The starting design is an antibody Fv modelled against a DUF306 domain-containing protein from Corynebacterium.

Target sequence: MRRALPAASLLVLTACAPAPSWQVVSVRADEDLPATKMSPARVRIDDHSFAGTTGCADISGVYDGDTDVTLSQVQVGDPGDCAGWARHTHDQLTELIVDGAALHLTRPADYELVLVDADGRTVRLMR

Starting design: VH: EVKLQESGPSLVKPSQTLSLTCSVTGDSISRGRWSWIRQFPGNRLEYMGFVNSRGSTRYNPSLKSRISITRDTSKNQYYLDLNSVTTEDTAVYYCANSQRPYWGQGTTVTVSS VL: DIELTQSPATLSVTPGNSVSISCRASQSLNKDDAILLLFWYQQKSHESPRLLIKYGSTLVSGIPSRFSGSGSGTDFTLSINSVETEDLAVYFCQQTYSYPKTFGGGTKLEIK

Numbering runs sequentially along each chain, and binder residues are labelled VH or VL. All structures and binding changes here come from computer prediction, not measurement.

Both chains converge on the target's Val116 to Arg121 segment. VL Tyr55 and Thr96 hydrogen-bond to its backbone, while VH Arg33 and VL Lys101 form salt bridges with Asp119. Around this, VH Arg54 and Arg58 meet other acidic target residues, and VL Ile35 rests on the target's Thr106, Val114 and Val116.

## Round 1: VH 31 and 101

Changing VH Arg31 to Asn and VH Pro101 to Asp appears to boost predicted binding. Arg31 has no lasting target contact, whereas the shorter Asn packs against the target's Val98. Position 101 makes no steady contact either way. Elsewhere, VH Asn52 and Gln99 gain hydrogen bonds to the target's Glu95 and Asp117 respectively, while VH Ser98 loses its bond to Asp119. The mutations share the credit, and both are carried forward.

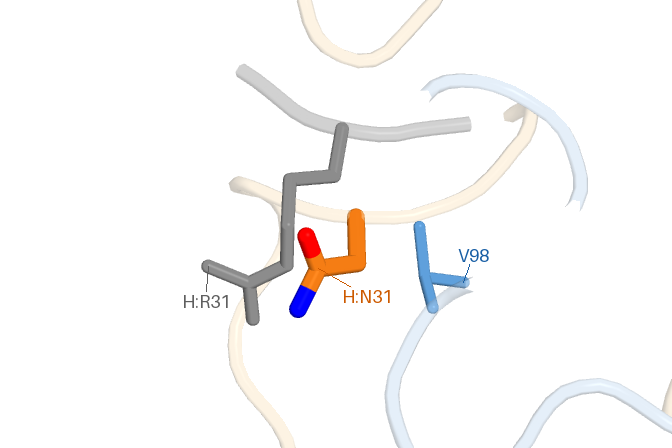
VH Arg31 to Asn beside the target's Val98, with the old side chain gray, the new one orange and the target blue. Only one of the repeated predictions is pictured each time, with dashes for its possible hydrogen bonds; the description keeps to bonds found in a majority of the models.

## Round 2: VH 100 and VL 54

The mutations are VH Arg100 to Met and VL Lys54 to Tyr, and the predicted hold is far looser. Arg100 hydrogen-bonds to the target's Gly100 backbone, and Lys54, a framework residue, pairs with its Asp68. Neither replacement is positively charged, which may matter on this acidic surface. The variant has no reliable placement and is dropped.

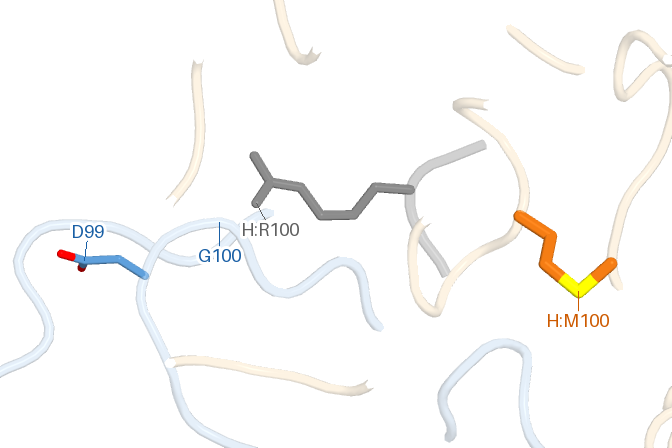
VH Arg100 to Met, overlaid on the earlier pose, near the target's Asp99 and Gly100.

## Round 3: VL 96

As I read the prediction, VL Thr96 to Leu is a large loss for binding. This CDR-L3 threonine hydrogen-bonds to the target's Ala118 backbone and nestles against Ala118 and Asp119. Leu is bulkier and has no hydroxyl, which probably explains why no convincing complex emerges. Thr stays.

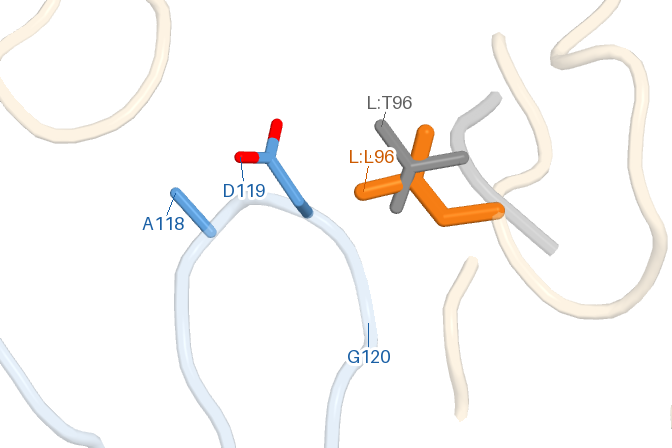
VL Thr96 to Leu near the target's Ala118, Asp119 and Gly120.

## Round 4: VH 52 and 54, VL 55 and 96

With VH Asn52 to Glu, VH Arg54 to Leu, VL Tyr55 to Val and VL Thr96 to Tyr applied, expected binding is sharply reduced. Glu would put a negative charge beside the target's Glu95, and Leu cannot keep Arg54's salt bridge to Asp91. Val lacks the reach of Tyr55, which spans the target's His104 and Val116 to Ala118, while Tyr may crowd position 96. Without a trustworthy pose these remain guesses, and all four are discarded.

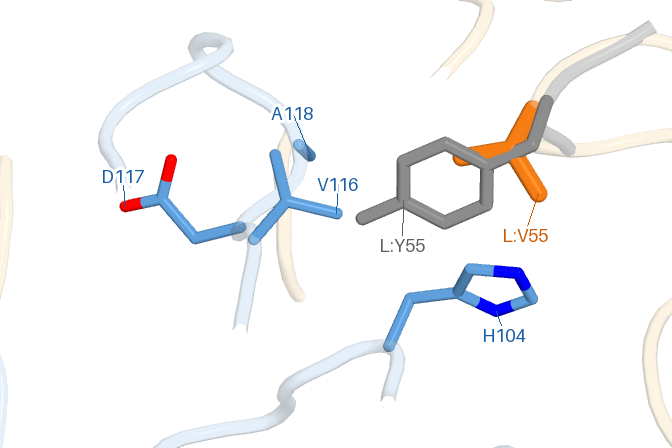
VL Tyr55 to Val, overlaid on the earlier pose, near the target's His104, Val116, Asp117 and Ala118.

## Round 5: VH 33 and 58

Changing VH Arg33 to Met and VH Arg58 to Asn appears to compromise modelled binding severely. Arg33 bridges the target's Glu31 and Asp119, and Arg58 pairs with its Glu31 and Asp32. Neutral side chains cannot form these salt bridges, a plausible reason the variant finds no dependable position. Both arginines remain.

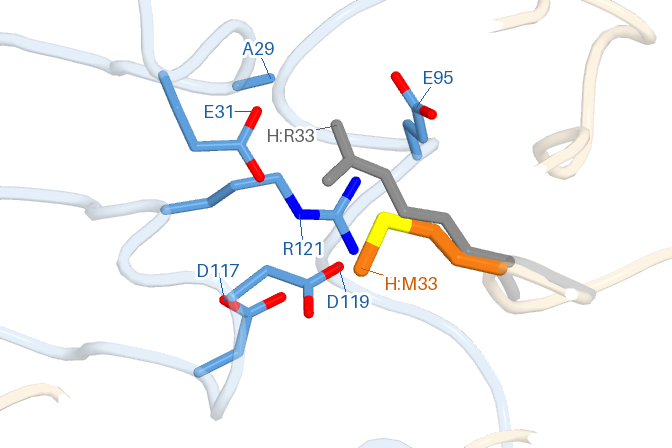
VH Arg33 to Met, overlaid on the earlier pose, near the target's Glu31, Asp119 and Arg121.

## Round 6: VL 58

The mutation is VL Thr58 to Val, and the predicted hold is neither tighter nor looser. These similarly shaped side chains both only graze the target's Asp68 and His104, so the hydroxyl seems to contribute little. The best design so far keeps Thr.

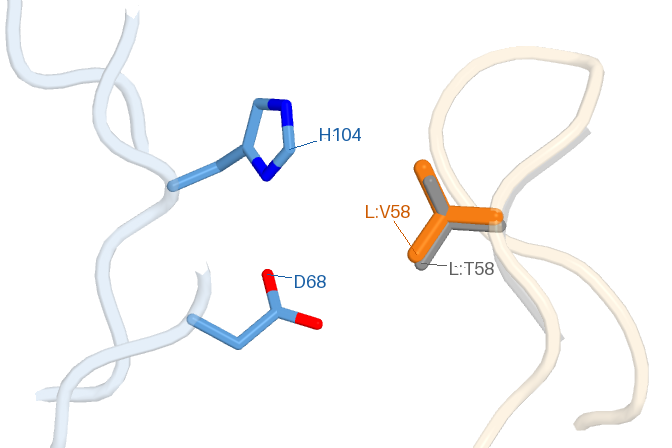
VL Thr58 to Val near the target's Asp68 and His104.

## Round 7: VH 32

To my eye, VH Gly32 to Leu is a predicted gain for binding. Gly has no side chain to offer, whereas Leu extends from CDR-H1 onto the target's Gly100 and Ala101. Covering these small residues with a hydrophobic group apparently outweighs the packing that VH Gln99 and Arg100 give up. Leu32 is carried forward.

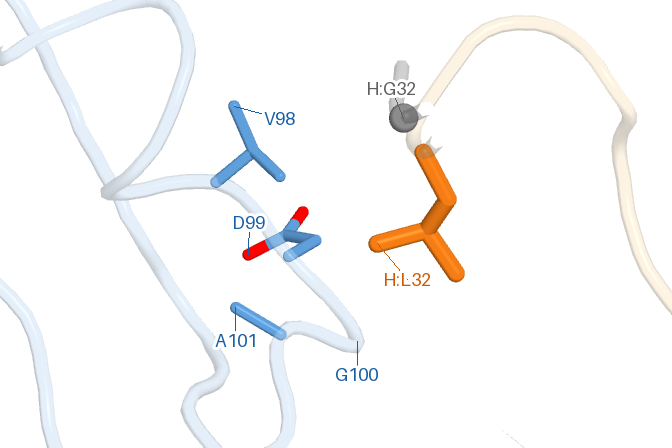
VH Gly32 to Leu near the target's Val98, Asp99, Gly100 and Ala101.

## Round 8: VH 58, VL 35, 96 and 101

With VH Arg58 to Tyr, VL Ile35 to Asn, VL Thr96 to Leu and VL Lys101 to Tyr, computed binding is greatly reduced. The tyrosines remove charges that pair with the target's Glu31, Asp32 and Asp119, and polar Asn replaces Ile's hydrophobic contact with its Thr106 and Val116. No credible pose appears, and the set is dropped. Since Leu96 alone was damaging in round 3, we learn little about the others.

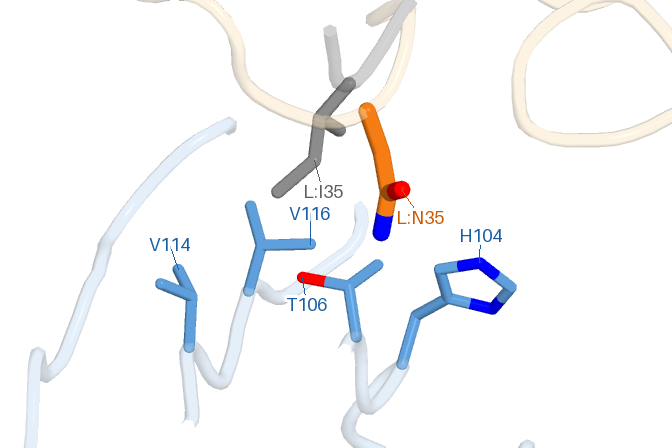
VL Ile35 to Asn, overlaid on the earlier pose, near the target's His104, Thr106, Val114 and Val116.

## Round 9: VH 33

Changing VH Arg33 to Tyr appears to weaken predicted binding considerably. Tyr packs against and hydrogen-bonds to the target's Glu95 and Arg121, but the salt bridges to Glu31 and Asp119 vanish, along with a bond to the Ala29 backbone. Those interactions seem worth more than the new ones, even though Arg33 sits close to the like-charged Arg121. Arg stays.

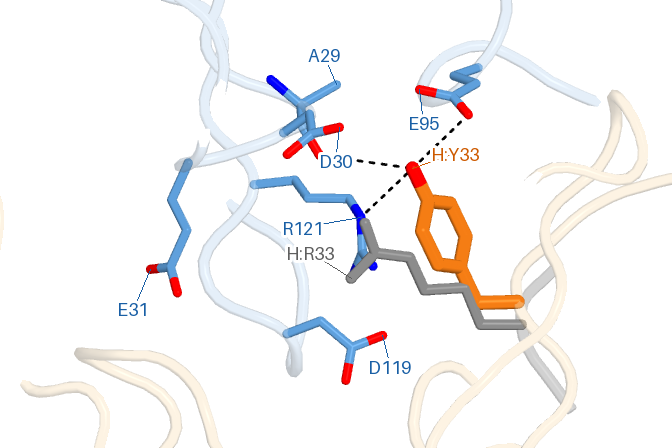
VH Arg33 to Tyr near the target's Glu31, Glu95, Asp119 and Arg121.

## Round 10: VH 54 and 58, VL 33 and 55

The mutations are VH Arg54 to Ile, VH Arg58 to Leu, VL Asp33 to Lys and VL Tyr55 to Asp, and the modelled hold is much looser. The hydrophobic replacements forfeit salt bridges to the target's Glu95, Glu31 and Asp32. Lys33 would face its Arg124, formerly Asp33's partner, and Asp55 swaps a broad ring for a negative charge near its Asp117. Any of these could explain the uncertain placement, and none is kept.

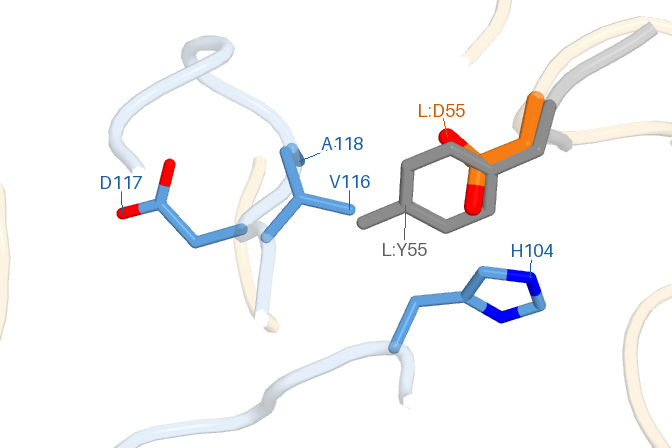
VL Tyr55 to Asp, overlaid on the earlier pose, near the target's His104, Val116, Asp117 and Ala118.

## Round 11: VH 33 and VL 54

I read VH Arg33 to Asn with VL Lys54 to Val as a major predicted loss. Asn is short and uncharged, unlikely to span the target's Glu31 and Asp119, and Val cannot pair with its Asp68. The variant yields no reliable complex and is set aside. Every replacement of Arg33 so far has fared badly, though only Tyr was tried alone.

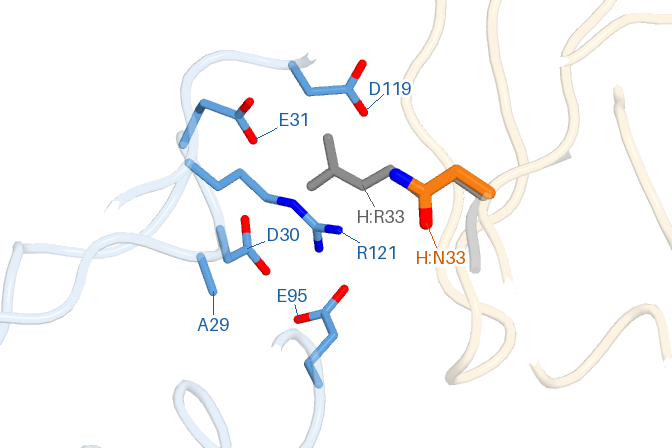
VH Arg33 to Asn, overlaid on the earlier pose, near the target's Glu31, Asp119 and Arg121.

## Round 12: VH 98, VL 36, 37 and 56

With VH Ser98 to Asn, VL Leu36 to Tyr, VL Leu37 to Val and VL Gly56 to Asn, predicted binding is enhanced. The mutated residues' own contacts do not explain it: Asn98 loses Ser's hydrogen bond to the target's Asp119, Val37 only brushes the Gly120 that Leu packed against, and positions 36 and 56 make no steady contact.

The loops may be settling differently. VH Asn31 gains a bond to the target's Asp99 backbone and VH Arg58 a salt bridge to Asp30, although VH Arg33 releases Ala29. All four mutations are carried forward.

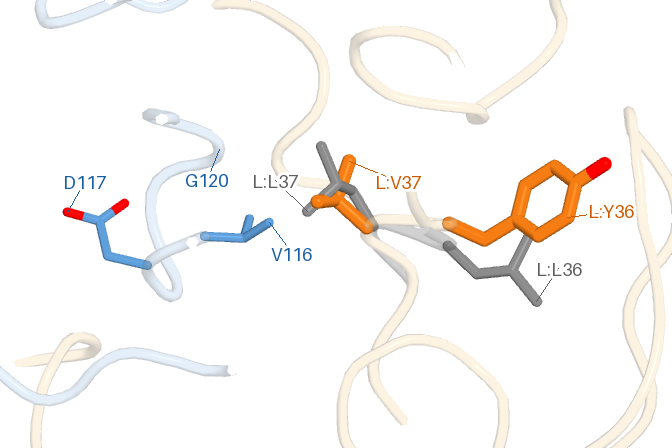
VL Leu37 to Val and VL Leu36 to Tyr, with the target's Val116, Asp117 and Gly120.

## Round 13: VH 31 and VL 31

Changing VH Asn31 to Val and VL Lys31 to Asn appears to undermine computed binding heavily. Val barely reaches the target's Val98 and lacks Asn's hydrogen bond to the Asp99 backbone, and neighbouring VH Leu32 loses its packing too. VL Lys31 lies against the target's Arg28 and bonds to the Glu31 backbone, whereas Asn makes no lasting contact. Relieving the like-charge pairing with Arg28 seemingly cannot compensate, and both mutations are dropped.

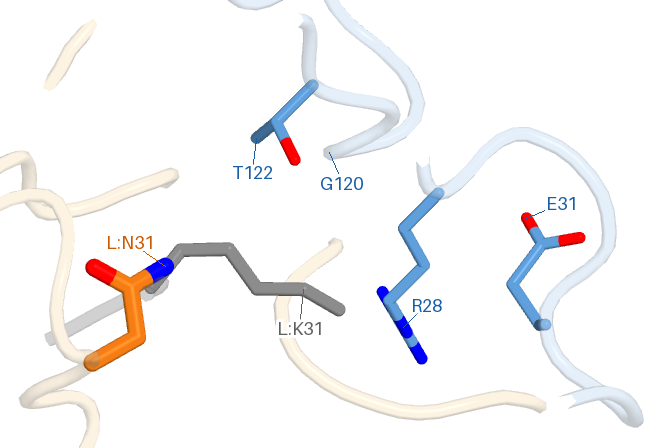
VL Lys31 to Asn near the target's Arg28, Glu31, Gly120 and Thr122.

## Round 14: VL 96

The mutation is VL Thr96 to Leu, now on the updated design, and the predicted hold is far looser. Leu still touches the target's Ala118 but loses the backbone hydrogen bond and the packing on Asp119. VH Arg33 also trades the target's Glu31 for Glu95, suggesting that the disturbance spreads across the interface. Thr stays.

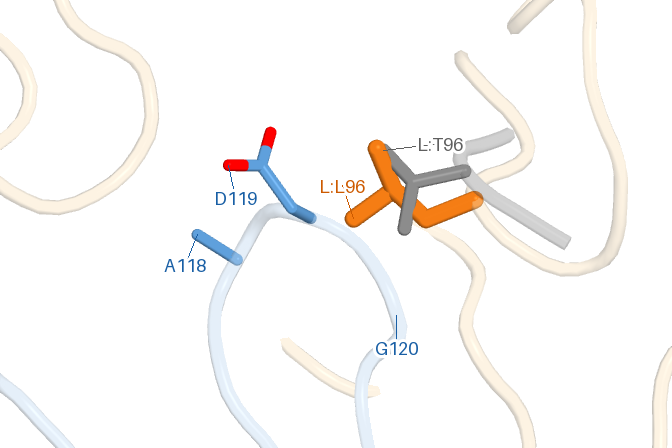
VL Thr96 to Leu beside the target's Ala118, Asp119 and Gly120.

## Round 15: VH 52, VL 58, 97 and 99

As I see it, VH Asn52 to Asp, VL Thr58 to Ser, VL Tyr97 to Trp and VL Tyr99 to Lys add up to a predicted loss. Asp52 replaces a hydrogen bond to the target's Glu95 with a likely repulsion. Ser58 loosens the contact with its His104, and Trp97 loses Tyr's faint touch on Glu31. Lys99 gains a salt bridge to that glutamate but gives up a backbone bond to Asp32. The effects cannot be separated, and none of the mutations is kept.

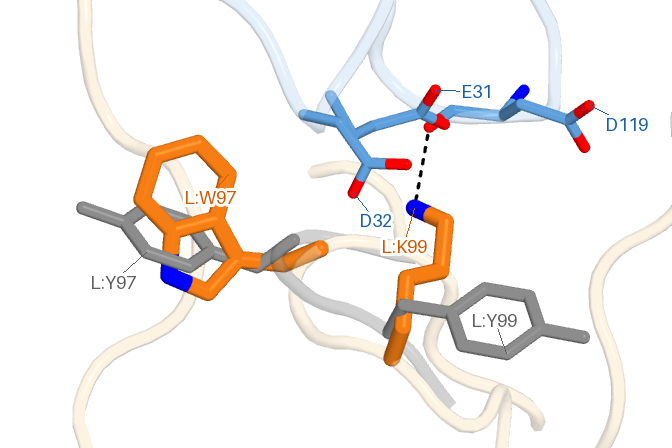
VL Tyr99 to Lys and VL Tyr97 to Trp, with the target's Glu31, Asp32 and Asp119.

## What the predictions favor

The best design overall comes from round 12. It has a confidently modelled interface and is predicted to bind far better than the start.

Final design: VH: EVKLQESGPSLVKPSQTLSLTCSVTGDSISNLRWSWIRQFPGNRLEYMGFVNSRGSTRYNPSLKSRISITRDTSKNQYYLDLNSVTTEDTAVYYCANNQRDYWGQGTTVTVSS VL: DIELTQSPATLSVTPGNSVSISCRASQSLNKDDAIYVLFWYQQKSHESPRLLIKYNSTLVSGIPSRFSGSGSGTDFTLSINSVETEDLAVYFCQQTYSYPKTFGGGTKLEIK

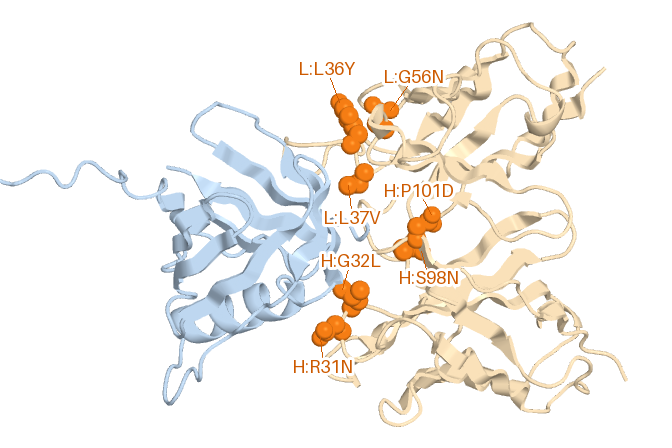
The final complex, with the target pale blue, the binder pale orange and side chains that differ from the start as orange spheres.

The predictions favor positive side chains facing the target's acidic residues. The clearest case is VH Arg33, between Glu31 and Asp119. VH Arg54 at Glu95, VH Arg58 at Asp30 and Asp32, VL Lys54 at Asp68 and VL Lys101 at Asp119 fit the pattern, though they were only changed in combinations.

The target's Val116 to Ala118 backbone appears to want well-fitted hydrogen-bonding partners: a small hydroxyl-bearing Thr at VL 96 and, on less direct evidence, a broad Tyr at VL 55. Hydrophobic side chains suit VH 32, over the target's Gly100 and Ala101, and probably VL 35, over its Thr106 and Val116. Neutral, polar Asn fits VH 31 and VH 52.

The models argue against stripping away the salt bridges, adding bulk at VL 96, or placing an acid at VH 52 beside the target's Glu95.